The target was antirestriction protein.

Target sequence: MSYQLALEAAGCEVLDYVEYGCYQGEWLALIRKDGALGVCEGSYGSCSVCDAFEAEFGYLDDEEADYQKRLADFGEGYLPANTFEEMIAKLQKDVENYSYDDDYKSMLNTVINWQKQYGV

Starting minibinder sequence: MEREAMYARLSEEGLRELVDFLRSRGARGFDVYYDVIEKRPGFTRYKVIVLFEDERVRRILEEAFLLKIAFRPIPDPERFEGLIR

Co-folded model of the target and the binder:
């Protein structure tokens, strides 16, 4: 998992990772870093014109000396993670603003369930 | 006269390719709107909405899969009637 690997390289323990959509969409990651839980959000696609990870890493040799540093820097771009409350508020706005896209309702439900599961 | 809308997620380069694709297929009578949904150094991604009446535009957007762009329909297109671009 490309985005999961970047978050891990940035020092996150990825507890769950969920993608929404088909070929293109959004992802959510439940992470722990420095003892704190949080939620990261990003998007993905099927090629370099629609996927940030593919645009940066699609032509790099993963044996390059600084590949892991580039992964870490990429993952740092999603940090600091949101609190559950922050992510819920953001997703509630997305549901309203993009009501034609059912993915945001699903994402909101995921974060609410994570909040219940981890009780923070 | 019913307008239709479809949406996709695209980078700035992908948006340019879409416009070129539509033009190359002779598409006319459509409007394109977009919002930034992700911005990183060297990469900006948009939610792109195409509003149209012509069924030819729908067929061309469905063919955009050849560009790895998956357009999805919007069931309530009149919500975009007041937008420009």

All structures and binding outcomes came from computational predictions of the complex, and none was measured.

The first variant, E17I, was predicted to be tolerated, with no real change from the starting design. E17, in the binder's first helix, had only grazed target V49, and isoleucine found no lasting contact. A hydrogen bond from binder R79 to target S99 also disappeared, apparently at little cost. The starting design remained the reference, the design on which the next variant was built and against which it was judged.

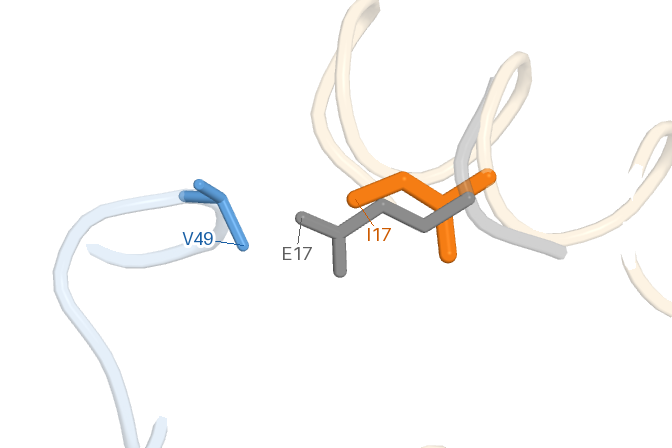
E17I near target V49, with the old side chain in gray, the new one in orange and the target in blue. Here and below, any dashes link polar atoms that lie close in one sampled model; the discussion ignores those that don't recur across predictions.

R9L+F80Y was predicted to stabilize the complex greatly and became the reference. On the binder's first strand, R9 had formed salt bridges with target E26 and D101, rested against G25 and hydrogen-bonded through its backbone to Q24. Leucine gave up the polar interactions and lay against target G25 and E26. In the binder's third helix, Y80 kept the phenylalanine's contact with target Y100 and also reached S99. Elsewhere, binder I37 met target E26, binder R45 bonded to target Q24, binder K68 replaced F65 against target Y23, and binder E38 lost its bond to target Y78. Exposed salt bridges often barely repay the cost of shedding water, so a compact nonpolar side chain may have suited this patch better, though the variant did not separate the two substitutions.

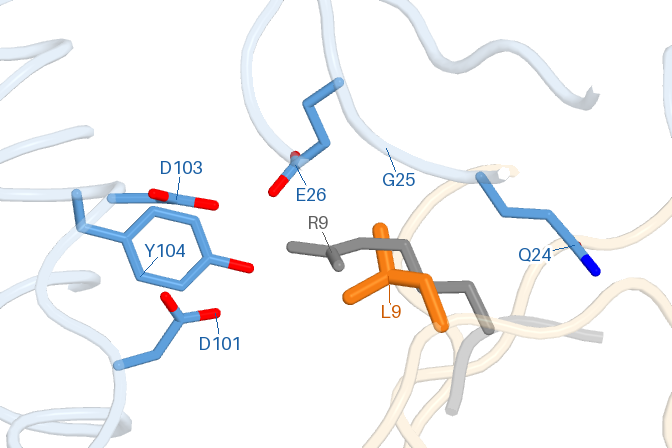
R9L among target Q24, G25, E26 and D101.

Y7R was predicted to be severely damaging and was dropped. In the reference, Y7 on the binder's first strand lay against target Y100 and D101 and hydrogen-bonded to D101. With arginine, the binder could not be placed reliably on the target. A positive charge might seem a good match for the aspartate, but the site probably depended on the aromatic ring.

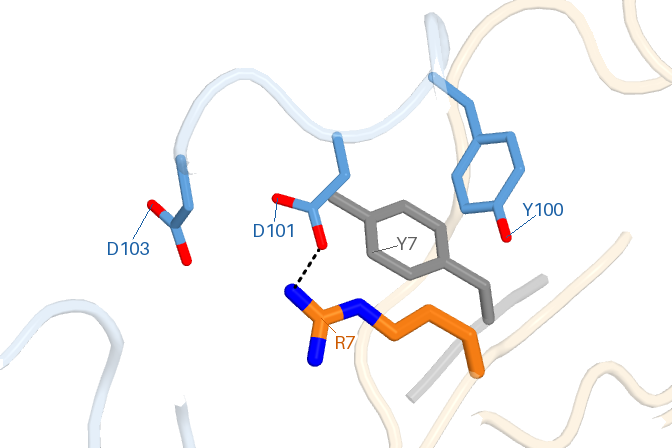
Y7R beside target Y100, D101 and D103.

The pair R40L+I74M was expected to hurt binding badly and was not kept. R40, on the binder's second strand, had stretched along target F74 and Y78 and donated a hydrogen bond to the F74 backbone. Leucine, shorter and unable to make that bond, retained only Y78. Methionine at binder loop position 74 still touched target Y100, as isoleucine had. Hydrogen bonds from binder Y7 to target D101 and from binder R45 to target Q24 were also lost. Either substitution could have contributed.

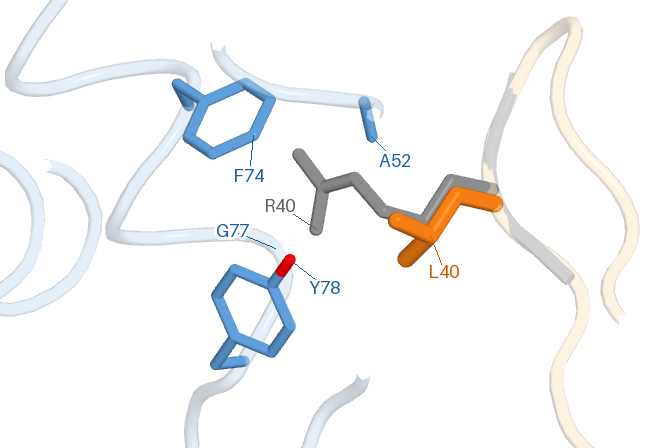
R40L with target A52, F74, G77 and Y78.

I74V was predicted to destabilize the complex, so the reference stood. Valine still met target Y100, but binder K47 lost its hydrogen bond to target Y104. Removing a single carbon may have loosened the fit around Y100 enough to disturb neighboring side chains.

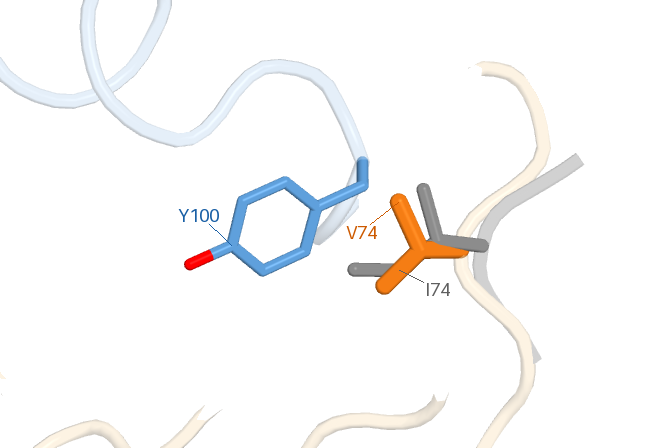
I74V next to target Y100.

For F43R+I74V, the prediction was a large destabilization, and the pair was discarded. F43, on the binder's third strand, had covered target C50, D51 and A52. Arginine kept A52 but turned toward target F74 and bonded to its backbone. The binder shifted, its R40 moved its hydrogen bond from the backbone of target F74 to that of G77, and its L9 and I37 left target E26. Since I74V alone had cost less, F43R probably added to the damage, perhaps by competing with R40.

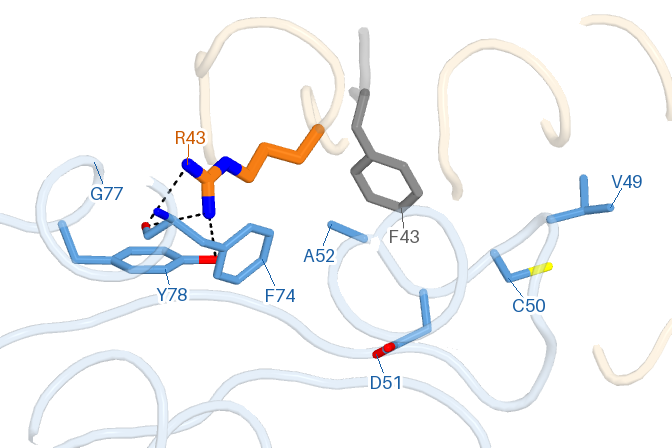
F43R with target C50, D51, A52, F74 and G77.

I74F was expected to hurt greatly and was set aside. Where the binder's isoleucine had fitted against target Y100, phenylalanine gave no trustworthy model of the complex. Together with I74V, this suggested a narrow preference for size and shape, with valine too small and a ring too bulky.

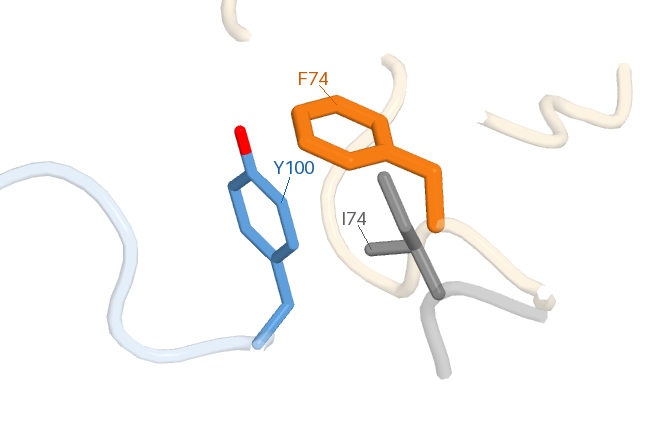
I74F and target Y100.

R40M was predicted to be damaging, and the arginine stayed. Methionine lay against target G77 and Y78 but lost both the contact with F74 and the bond to its backbone. Binder L9 and I37 also came away from target E26. A long flexible side chain could apparently imitate part of arginine's stem without replacing its hydrogen-bonding tip.

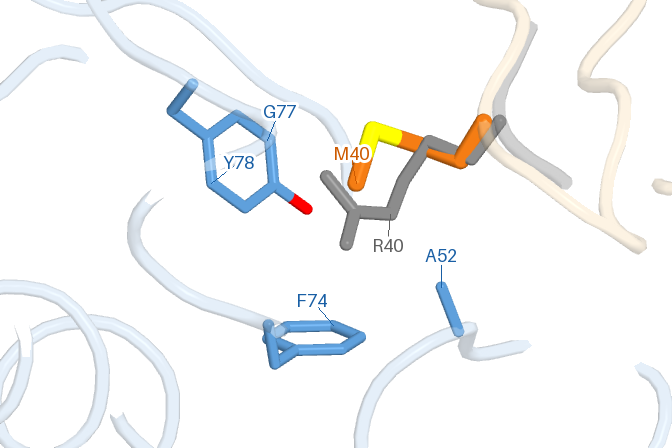
R40M beside target F74, G77 and Y78.

Y80P was predicted to be roughly neutral and was not carried forward. The binder's tyrosine had touched target S99 and Y100, whereas proline made no persistent contact. That even a residue poorly suited to most helical positions was accepted suggested that the ring contributed little.

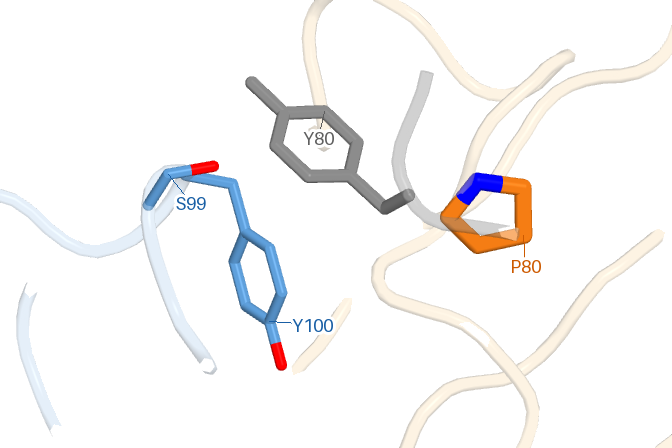
Y80P near target S99 and Y100.

R72K+Y80F was expected neither to help nor to hurt, leaving the reference unchanged. R72, in a binder loop, had formed salt bridges with target D101 and D103, while lysine only brushed D103. Binder F80 kept target S99 but not Y100, and binder Y7 lost its bond to target D101. A positive charge near the acidic pair may have been enough without close salt bridges. The tolerated return to F80 also hinted that R9L had supplied most of the earlier gain, although it was never tested alone.

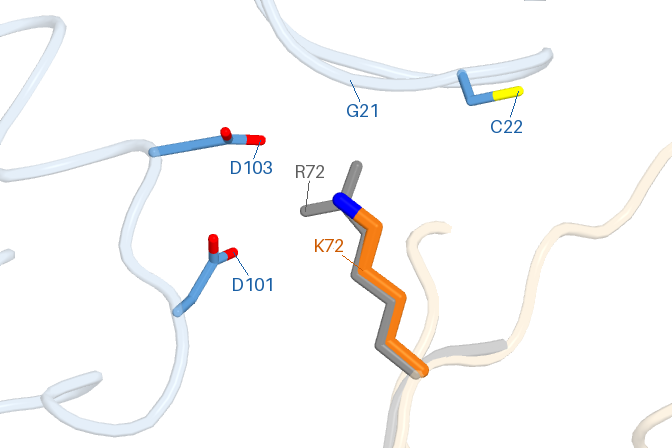
R72K with target G21, C22, D101 and D103.

Y7K+R72S was predicted to destabilize the complex severely and was rejected. Binder K7 stayed against target Y100 and D101 and formed a salt bridge with D101, but binder S72 had no stable contact in place of the arginine's salt bridges. Binder L9 and I37 lost target E26, and new hydrogen bonds to target Y78 and Q24 did not compensate. The loss could have come from the missing ring, the missing loop charge or both.

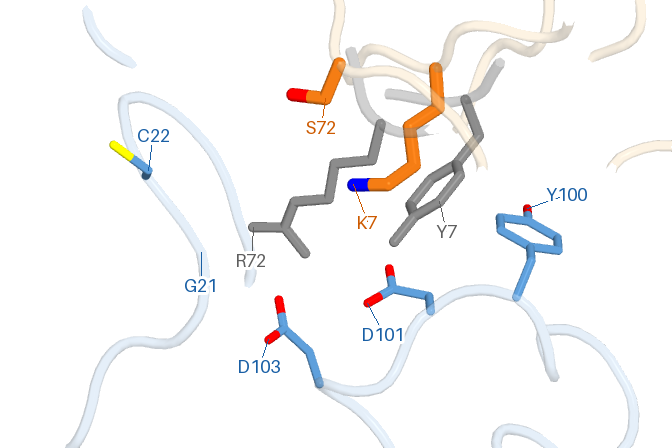
Y7K+R72S around target Y100, D101 and D103.

With Y7V, binding was expected to be badly hurt, so the tyrosine was retained. No dependable binding arrangement emerged. Valine offered neither a broad ring for target Y100 nor a hydroxyl for D101. Charged and small nonpolar replacements had now both fared poorly, pointing to a need for the tyrosine's shape.

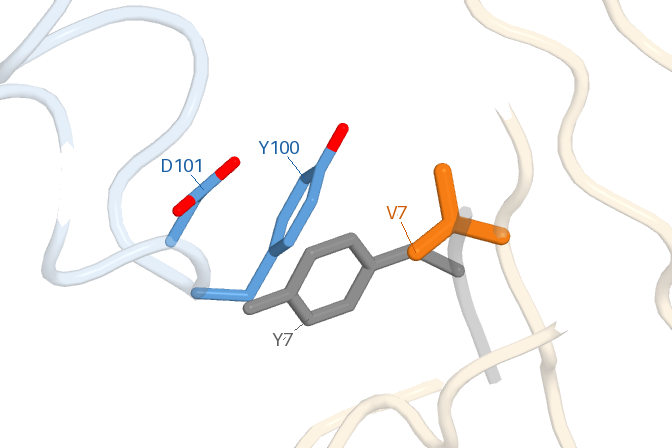
Y7V next to target Y100 and D101.

R40A was predicted to be highly damaging and was not adopted. Alanine lost the arginine's hold on target F74 and Y78 altogether. Binder R45 also lost its hydrogen bonds to target Q24 and the Y44 backbone, while the backbone of binder K68 and A70 gained bonds to target S46 and Q24, respectively. The penalty exceeded that of methionine, suggesting that the long stem mattered as well as the polar tip.

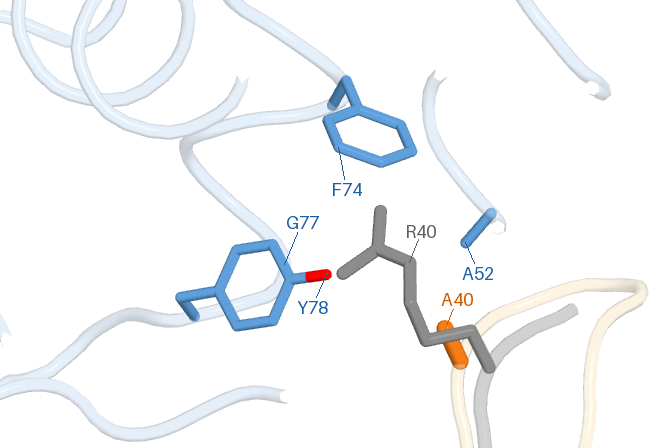
R40A opposite target A52, F74, G77 and Y78.

Destabilization was predicted for L9V+R40V, and the reference was kept. Binder V9 only skimmed target Q24 and E26, where leucine had sat against G25 and E26. Binder V40 left target F74 and Y78 for a glancing contact with A52, and binder D35 lost its hydrogen bond to target Y98. Both valines seemed too short, but the contacts did not explain why the pair cost less than R40A alone.

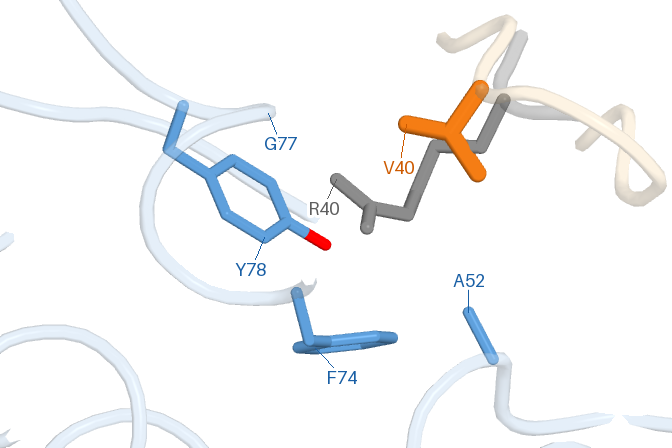
R40V with target A52, F74, G77 and Y78.

E38D, on the binder's second strand, was expected to hurt and was dropped. Aspartate preserved the glutamate's hydrogen bonds to the side chain and backbone of target S43 but no longer nestled against G42 and S43. Binder L9, K68 and A70 also lost contact with target E26, Y23 and C22, respectively. Holding the same bonds with a shorter side chain may have pulled the binder out of its preferred position.

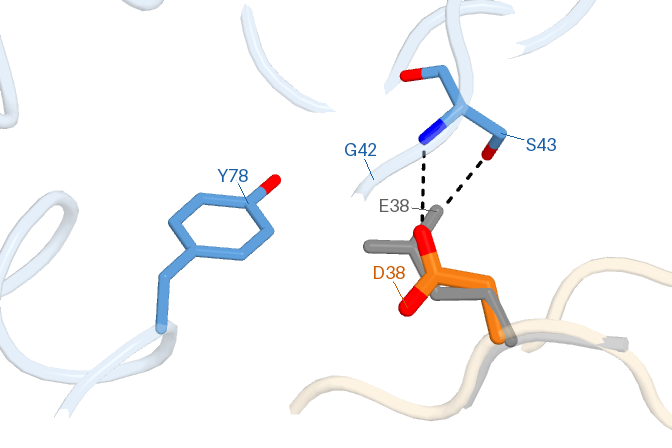
E38D beside target G42, S43 and Y78.

The charge reversal R72E was predicted to destabilize the complex and was not retained. The salt bridges to target D101 and D103 vanished, and glutamate found no regular partner. Binder Y7 and R45 lost their bonds to target D101 and Q24, respectively. Given that lysine had been tolerated, the acidic patch probably favored a positive charge here and repelled a negative one.

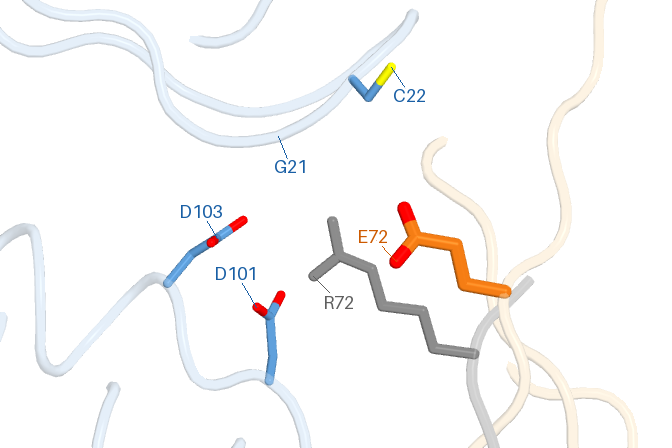
R72E near target D101 and D103.

K47Y+I49P, both on the binder's third strand, was predicted to do severe damage and was discarded. K47 had lain among target Y98, Y100 and Y104, with a salt bridge to D101 and a hydrogen bond to Y104, while binder I49 touched target Y100. The variant yielded no reliable placement. Tyrosine removed the charge, and proline, lacking a backbone amide hydrogen, may have disrupted the sheet, but these effects could not be separated.

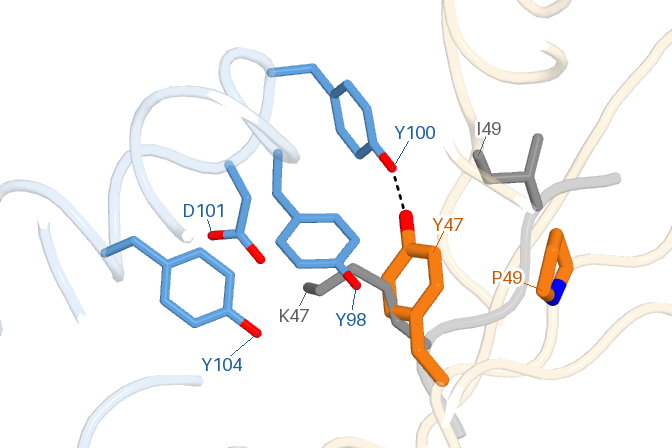
K47Y+I49P with target Y98, Y100, D101 and Y104.

K68G+Y80F was expected to hurt, and the reference stayed in place. In a binder loop, K68 had leaned on target Y23, whereas glycine made a backbone hydrogen bond to target S46. Binder F80 was left just grazing target S99. Binder F65 took up the Y23 contact, but binder L9 and I37 lost target E26. Because Y80F had been tolerated in another pairing, the glycine was the likelier cause, possibly through added loop flexibility.

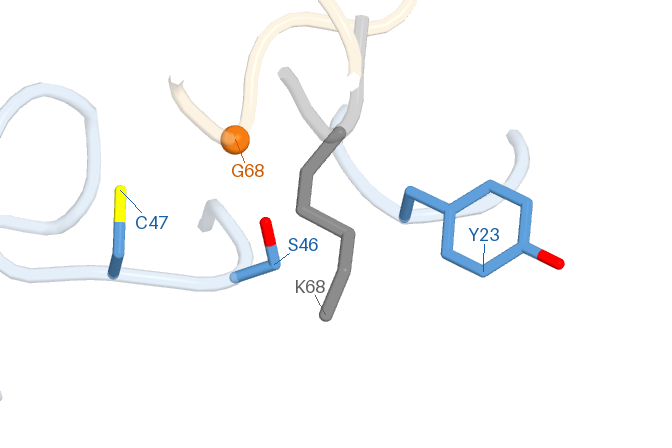
K68G near target Y23, S46 and C47.

R45V, on the binder's third strand, was predicted to be advantageous and became the reference. Arginine had rested on target S43 and hydrogen-bonded to Q24, S43 and the backbones of Y44 and C50, while valine only brushed S43. In exchange, binder L9 gained contact with target Q24 and bonded to it through its backbone, and binder S11 formed a backbone-to-backbone hydrogen bond with target V49. Binder Y7 lost its bond to target D101, and binder L9 and F43 lost contact with target E26 and C50, respectively. A small residue well suited to a strand may have let the binder's backbone settle more closely, outweighing the polar bonds of a long, flexible arginine.

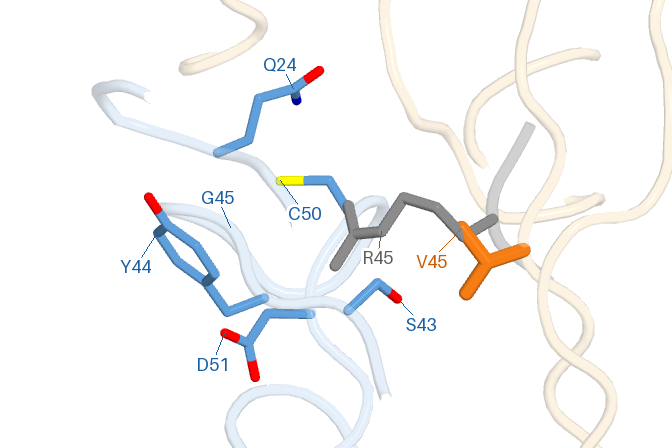
R45V among target Q24, S43, Y44 and C50.

The best design overall was R9L+R45V+F80Y, predicted to form a far more stable complex than the starting design, with a confidently modelled interface.

Final sequence: MEREAMYALLSEEGLRELVDFLRSRGARGFDVYYDVIEKRPGFTVYKVIVLFEDERVRRILEEAFLLKIAFRPIPDPERYEGLIR

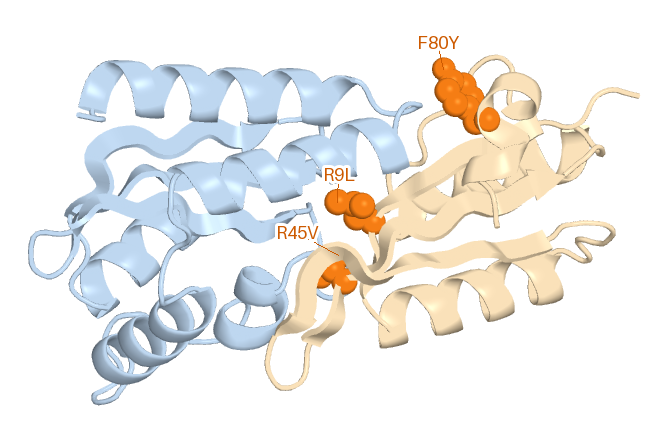
The whole final complex, with the target in pale blue, the binder in pale orange and the side chains that differ from the start as orange spheres.

The predictions favored a binder that closely surrounded target Y100 and offered positive charge to the neighboring D101 and D103. On the binder, this meant tyrosine at 7, isoleucine at 74 and arginine or lysine at 72, along with K47 and I49, which were tested only together. Elsewhere they favored arginine at binder position 40, to span target F74 and Y78 and bond to the backbone, and glutamate at 38, to reach target G42 and S43. Phenylalanine at binder position 43, over target D51 and A52, probably mattered too.

Compact nonpolar side chains were preferred to arginine at binder position 45 and probably at 9, near target S43 and Q24, even at the cost of side-chain hydrogen bonds and salt bridges. Binder positions 17 and 80 appeared permissive. The predictions argued against removing the ring at 7, shortening 38 or 40, resizing 74 or placing a negative charge at 72, and, less certainly, against proline in the third strand or glycine at 68.